# Nanobody replacements against a Gilliamella DUF7336 protein

The target was the DUF7336 domain-containing protein from Gilliamella.

Target sequence: MQKIYYLYHVRYEDTDDEDVKVIGIYSSRKQAKLAIERMKKKPGFIDFPDDFQIIQDVINREGWLEGFVTC

Starting nanobody, numbered sequentially along the chain: DVQLVESGGGLVNPGGSLRLSCAASGRSVSAINMGWFRQAPGKEREFVVAINSDDRIIDAVSLEGRFTISRDNAKNTVYLQINSLRPEDTAVYYCASVSGGSIFRLTREDSFDYWGQGTLVTVSS

The two are predicted to dock like this:
């Protein structure tokens, strides 16, 4: 089973809506963590360095992360 | 209503592994979001790992992937596999559940509606 790692930056607005930015998709947790270190110093992220999240999934399947419904 | 019962805690040596169980009743574990949290003595409860009903997994970045969650639908049970145990992993481990909602909110304890009583894991030093 081939694992992949999505990296997101997630903030919550005054409502319960999420402000989700897709950073990238990585082949390992290590690569996703290295991406966090690069991104947390950039404008837009430097004030929120703890809001990165890694979501583990598997390749070659359909699905969604909730907050979206396409079907 | 969902009822959750954790088990499998105990005393373990550093470097060891332990599997905790969370037996659920009232709802199928395949239809809900399940998570694990822990509380070390003198500390606030912290997020460990969660799995949503679509089998996506989010874990605490600081725990470096040593904690793995899985689901056994036939036993209506969720597991926490803890590897490379360290003394700082000593804590009461809690299972929690919620119906629906965003995977991104599963890192927050206030997102969960139902909680187990906890199971103590002690890693000798």
């Amino acid at each position: 089973m081939q694992k992949i790692y999505y990296l997101y930056h997630v903030r919550y607005e005054d409502t319960d809506d999420e402000d989700v930015k897709v950073i990238g998709i990585y082949s390992s947790r290590k690569q996703a963590k290295l991406a966090i270190e690069r991104m947390k110093k950039k404008p837009g992220f430097i004030d929120f360095p703890d809001d990165f999240q890694i979501i583990q999934d598997v390749i070659n399947r359909e699905g969604w992360l909730e907050g979206f419904v396409t079907c | 209503d969902v009822q959750l019962v954790e088990s499998g805690g105990g005393l373990v040596n550093p470097g060891g592994s332990l599997r905790l169980s969370c037996a659920a009743s009232g709802r199928s574990v395949s239809a809900i979001n399940m998570g694990w949290f822990r509380q070390a003595p003198g500390k606030e409860r912290e997020f460990v790992v969660a799995i949503n009903s679509d089998d996506r997994i989010i874990d605490a970045v600081s725990l470096e992937g040593r904690f793995t969650i899985s689901r056994d639908n036939a036993k209506n049970t969720v597991y926490l596999q803890i590897n490379s145990l360290r003394p700082e992993d000593t804590a009461v481990y809690y299972c929690a559940s919620v119906s629906g909602g965003s995977i991104f909110r599963l890192t927050r304890e206030d997102s969960f509606d139902y909680w187990g009583q906890g199971t103590l894991v002690t890693v000798s030093s």

None of these binders was made or assayed; all structures and binding effects are predictions.

Trial 1. N52D and I58T, both in CDR2, strengthened the modelled interaction, and this variant became the reference. I58 had rested against target Q53 and I55, whereas the threonine hydrogen-bonded to Q53 and the I54 backbone. D52 made no lasting contact, but binder D55 gained a salt bridge to target R61. The new polar contacts may have outweighed losses nearby, including the bridge from binder R56 to target D57.

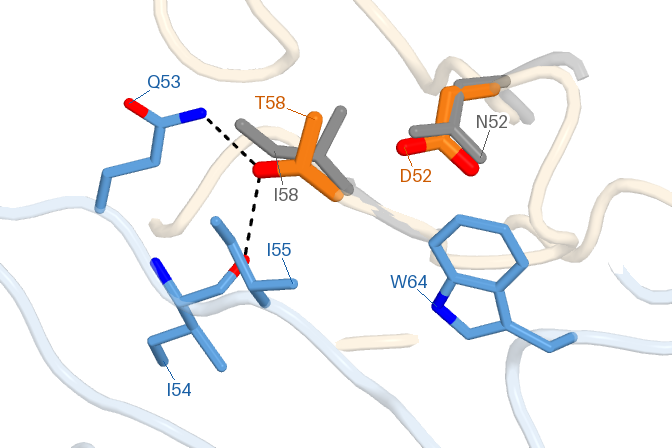
I58T and N52D near target Q53, I54, I55 and W64, with old side chains gray, new ones orange and target residues blue. These views use one predicted model apiece and draw its polar contacts as dashes; only those that persist from model to model count as bonds in the text.

Trial 2. D55L with S102R left predicted affinity about level, and the reference stood. Position 55 traded its salt bridge to target R61 for packing and a backbone hydrogen bond, while R102 in CDR3 formed a bridge to target E18. One ion pair perhaps compensated for the other.

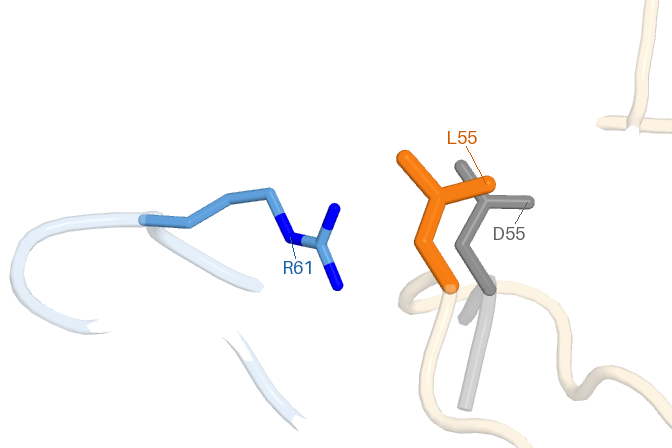
D55L beside target R61.

Trial 3. With R105M and R108Y in CDR3, predicted affinity was lower. Both positions still lay against target Y12, but methionine lost the arginine's salt bridge to E18 and hydrogen bond to the D16 backbone. Packing alone seemed insufficient along this acidic stretch.

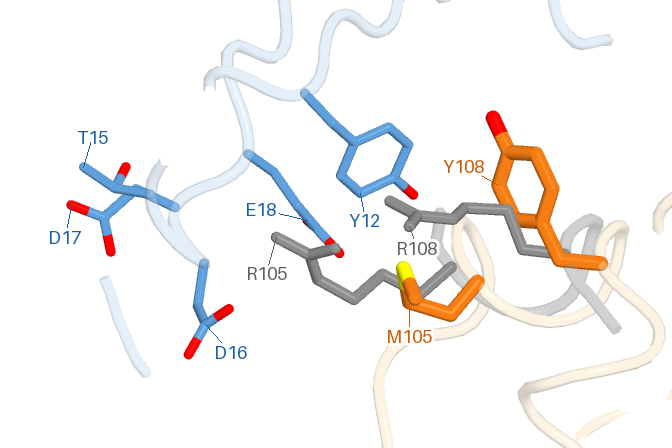
R105M and R108Y with target Y12 and T15 through E18.

Trial 4. R56S, I57L and R105S together weakened the modelled interaction. L57 preserved the main-chain pairing with target Q56, and S56 hydrogen-bonded to target D57 but no longer packed there. S105 only grazed target Y12 and E18, suggesting that serine lacked the necessary reach.

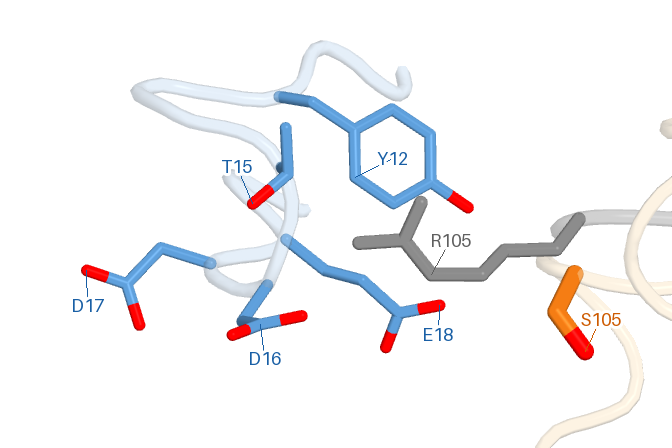
R105S beside target Y12 and T15 through E18.

Trial 5. D55P and R56N made the modelled interaction much weaker. Proline contacted target R61 without a salt bridge, and binder D54 lost its backbone bond to that arginine. N56 still touched target I55 and hydrogen-bonded to D57. Proline's rigidity may have strained CDR2, though its effect was not isolated.

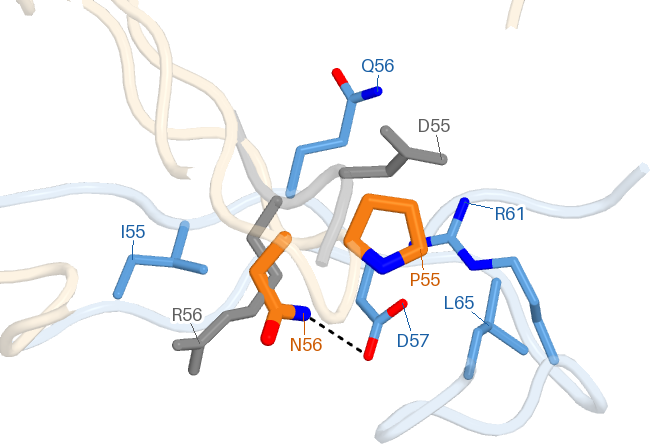
R56N and D55P near target I55, D57 and R61.

Trial 6. Predicted affinity fell with I103L and R105Y. Leucine stayed against target I55 but lost the backbone bond to Q53. Tyrosine met target Y12 and E18, offering a neutral hydrogen bond in place of the salt bridge and giving up the contacts with D16.

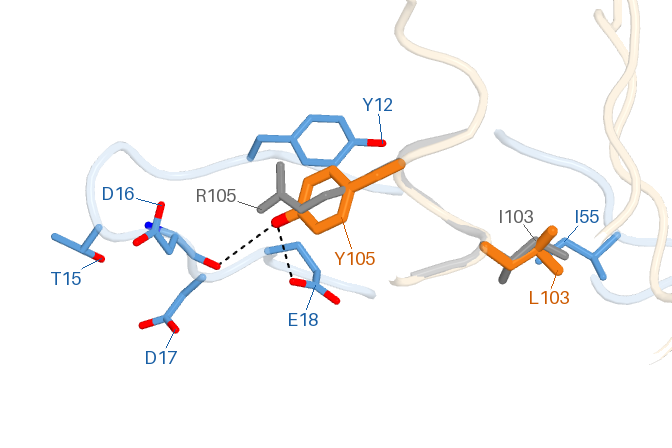
R105Y and I103L with target Y12, D16, E18 and I55.

Trial 7. S102N and R105W left the modelled interaction essentially unchanged and were not kept. N102 maintained the hydrogen bond to target E18. Tryptophan covered target Y12, D16 and E18 and also hydrogen-bonded to E18, so broad coverage may have made up for the missing charge.

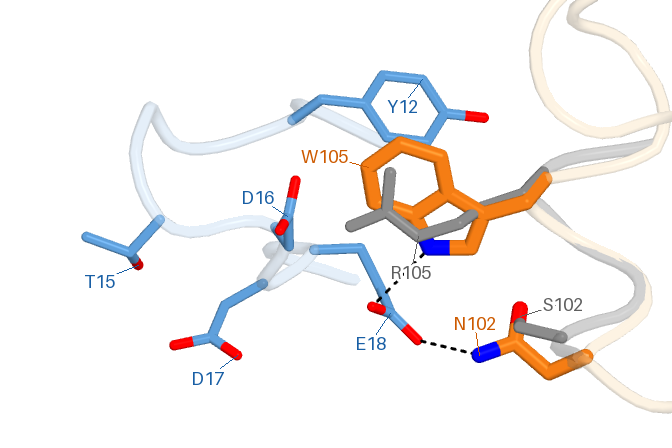
R105W and S102N with target Y12, D16 and E18.

Trial 8. D54G and T58V raised predicted affinity, giving a new reference. Glycine kept the backbone bond to target R61, while valine exchanged threonine's hydrogen bonds for nonpolar contact with target I55. The backbone bond to target Q53 moved from binder I103 to F104. Either the packing or glycine's conformational freedom could have helped.

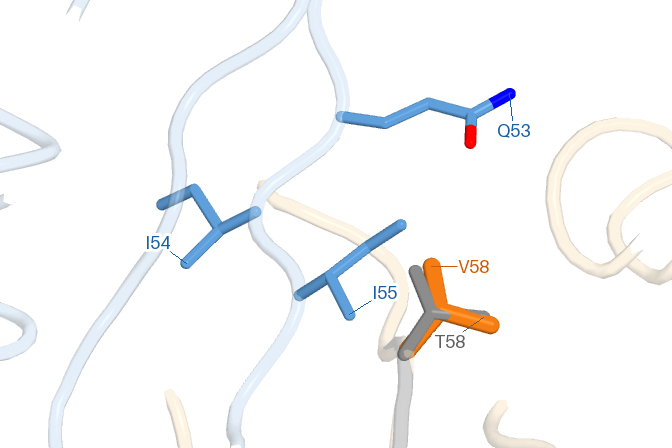
T58V beside target Q53, I54 and I55.

Trial 9. After R56E, V58F and R108V, predicted affinity was far lower. The binder could not be placed reliably, so there were no new contacts to interpret. A carboxylate near target D57 might have been repelled, and phenylalanine might have crowded target I55.

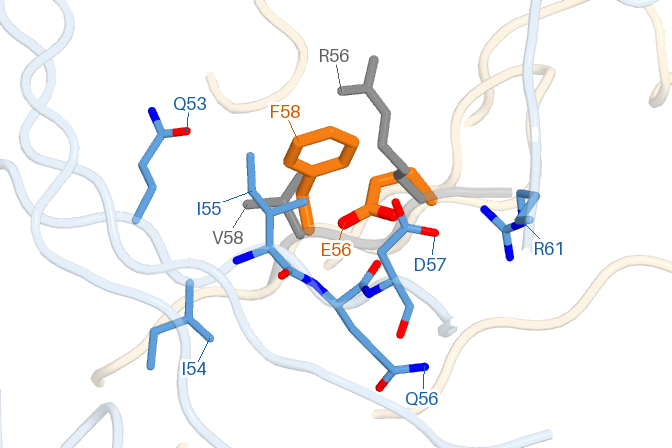
R56E and V58F, superimposed on the reference pose, near target I55 and D57.

Trial 10. The modelled interaction weakened with F104W and R105N. Tryptophan remained on target Y8, V10 and V20 but lost I55 and the backbone bond to Y12. Asparagine bonded to the target D14 backbone without replacing the bridge to E18. Either set of losses could have mattered.

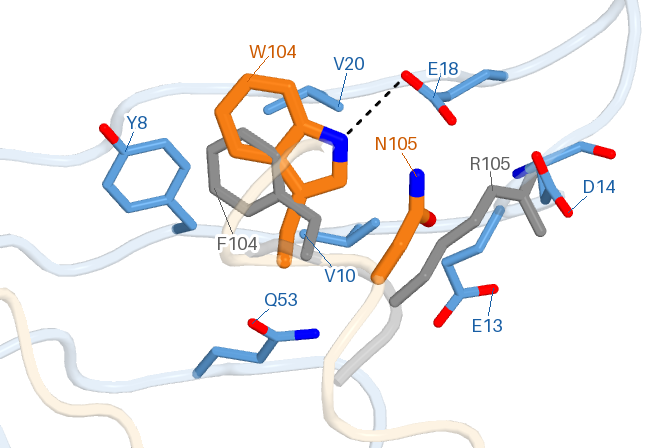
F104W and R105N among target Y8, V10, D14, E18 and V20.

Trial 11. D59Q and S102D lowered predicted affinity. Glutamine met target R29 through a hydrogen bond and packing instead of a salt bridge. D102 put a negative charge beside target E18, where serine had hydrogen-bonded, which probably introduced repulsion.

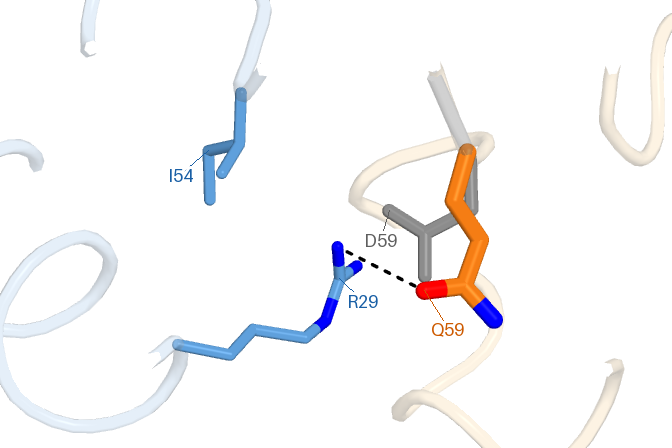
D59Q beside target R29 and I54.

Trial 12. A much weaker modelled interaction followed R56H and D59V. Histidine hydrogen-bonded to target D57 but came off I55. Valine only brushed target R29 and I54, apparently surrendering the salt bridge to R29 with little packing in return.

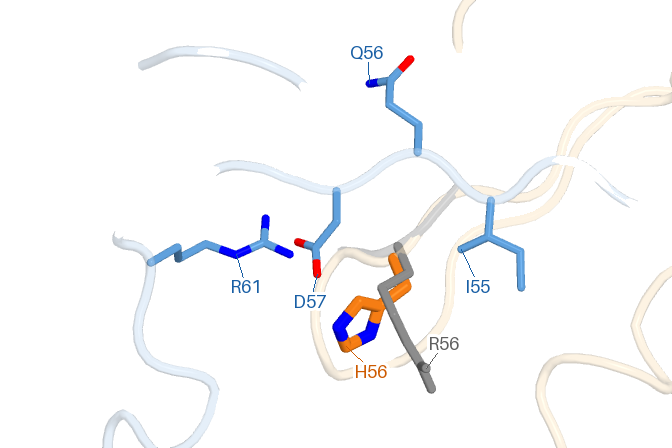
R56H near target I55, Q56, D57 and R61.

Trial 13. D55N and F104P reduced predicted affinity. N55 kept a backbone bond to target R61 but carried no charge. Proline retained the backbone bonds and the packing against target Y8 and V10, yet missed E18, V20 and I55, so it seemed too small for this surface.

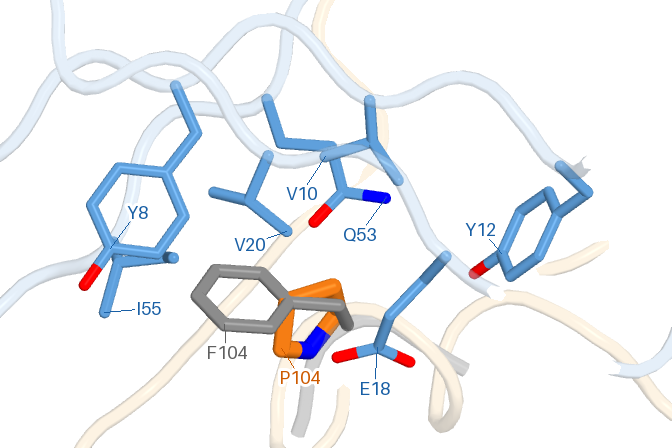
F104P among target Y8, V10, E18, V20 and I55.

Trial 14. With T107Q and R108L in CDR3, the modelled interaction grew stronger, and both entered the reference. The longer glutamine settled against target Q53, which threonine had scarcely reached, and leucine maintained contact with Y12. Binder R105 also gained a hydrogen bond to the backbone of target D14 while losing one to D16. The added packing plausibly contributed.

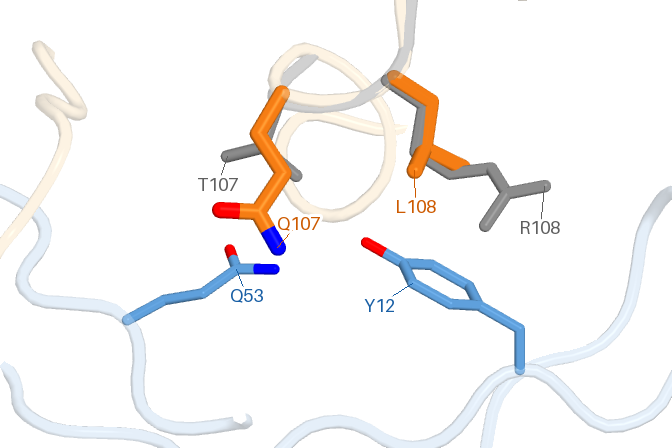
T107Q and R108L with target Y12 and Q53.

Trial 15. Predicted affinity dropped sharply with F104W and L108M. Tryptophan touched the same target residues as phenylalanine, and methionine still lay on target Y12. The contacts did not explain a loss this large.

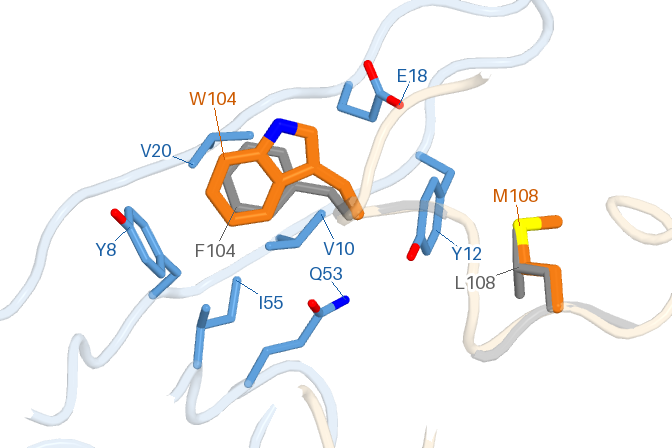
F104W and L108M near target Y8, V10, Y12 and V20.

Trial 16. F104K and R105S greatly weakened the modelled interaction, and no trustworthy binding geometry emerged. Lysine introduced charge where a ring had covered target Y8, V10 and V20, and serine removed the ionic partner of E18. Both were plausible liabilities.

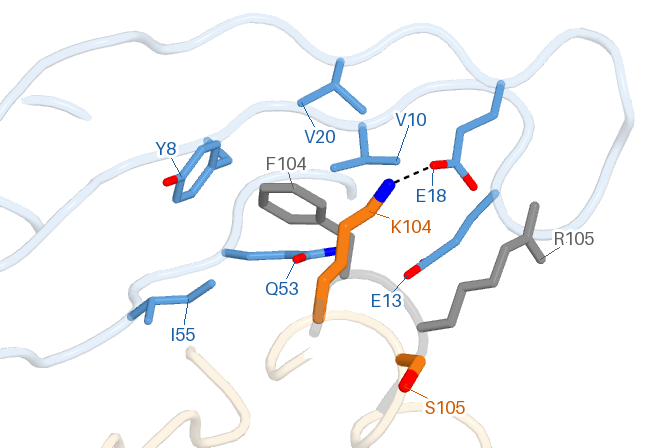
F104K and R105S with target Y8, V10, E18 and V20.

Trial 17. D55L paired with D59N gave lower predicted affinity. The new residues still contacted target R61 and R29, respectively, but both salt bridges were gone, and binder V58 came off target I55. Unlike in trial 2, no new ion pair accompanied D55L, which may explain the difference.

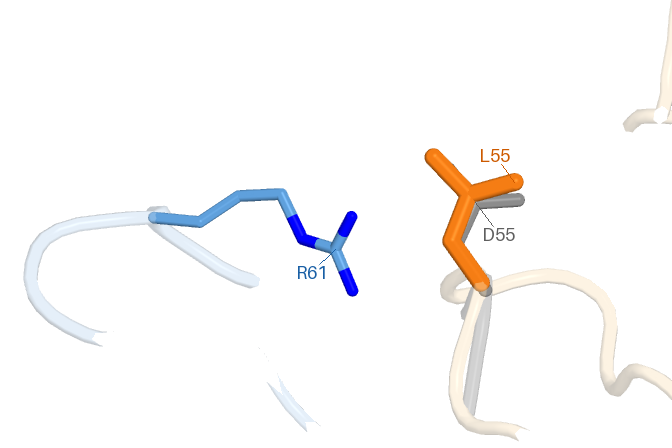
D55L next to target R61.

Trial 18. D55E, R56Q and D59L gave higher predicted affinity and were carried into the reference. E55 preserved the bridge to target R61, and binder Q56 kept arginine's packing while adding a hydrogen bond to target D57. Leucine lost the bridge to target R29 but nestled among target Y5, R29, I54 and Q56, pairing its backbone with that of I54. Framework residues V61 and L63 gained backbone bonds to the target helix, suggesting a closer fit along this edge.

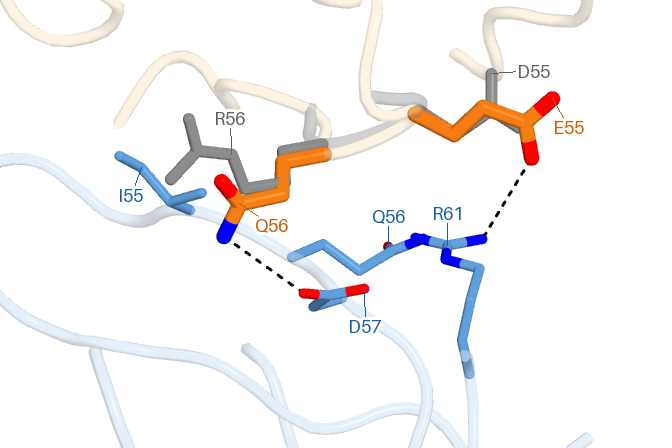
R56Q and D55E with target I55, Q56, D57 and R61.

Trial 19. I57K and R105N left the modelled interaction far weaker. Lysine reproduced isoleucine's contacts with target Q56. Asparagine hydrogen-bonded to target Y12 but lost the E18 bridge and the bonds to the D14, T15 and D17 backbone. Binder E55 also let go of target R61, so the cost probably involved both loops.

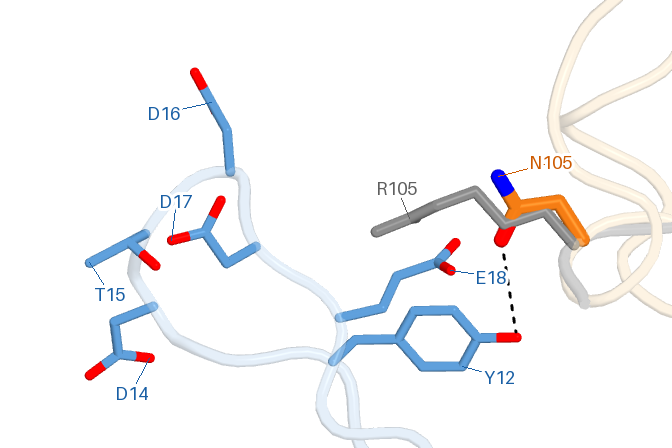
R105N beside target Y12 and D14 through E18.

The best design was that of trial 18, with a confidently modelled interface and far higher predicted affinity than the start. It carried N52D, D54G, D55E, R56Q, I58V, D59L, T107Q and R108L.

Final sequence: DVQLVESGGGLVNPGGSLRLSCAASGRSVSAINMGWFRQAPGKEREFVVAIDSGEQIVLAVSLEGRFTISRDNAKNTVYLQINSLRPEDTAVYYCASVSGGSIFRLQLEDSFDYWGQGTLVTVSS

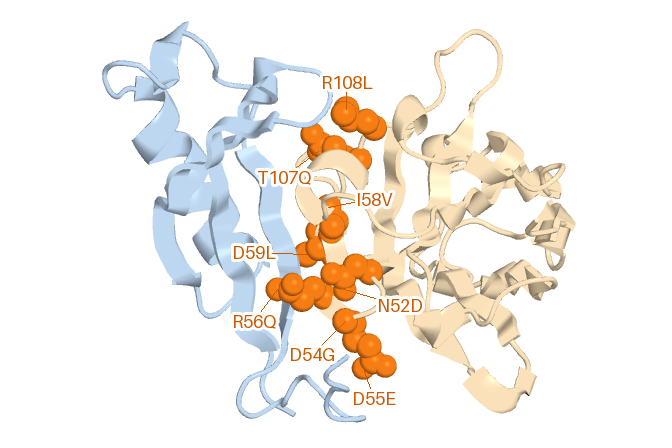
The final complex, with the target pale blue, the binder pale orange and side chains that differ from the start as orange spheres.

Because replacements always came in groups, the preferences at single positions remain inferences. In CDR3, the predictions favored phenylalanine at 104, spanning target Y8, V10, V20 and I55, and arginine at 105, engaging E18 and the neighboring loop backbone. Only tryptophan stood in for that arginine without a predicted loss. Around them, the favored pattern was a hydrogen-bond donor at 102, isoleucine at 103, and glutamine and leucine at 107 and 108, against target Q53 and Y12.

In CDR2, the predictions favored an acid at 55 facing target R61, a long polar side chain such as glutamine at 56, and main-chain pairing from 57 and 59 to the target strand. At 59, leucine's broad packing appeared able to replace a salt bridge, whereas valine, asparagine and glutamine occurred only in variants of lower predicted affinity. The predictions argued against acids at binder 56 or 102, short side chains at 105, proline at 55, and larger, smaller or charged substitutes for F104.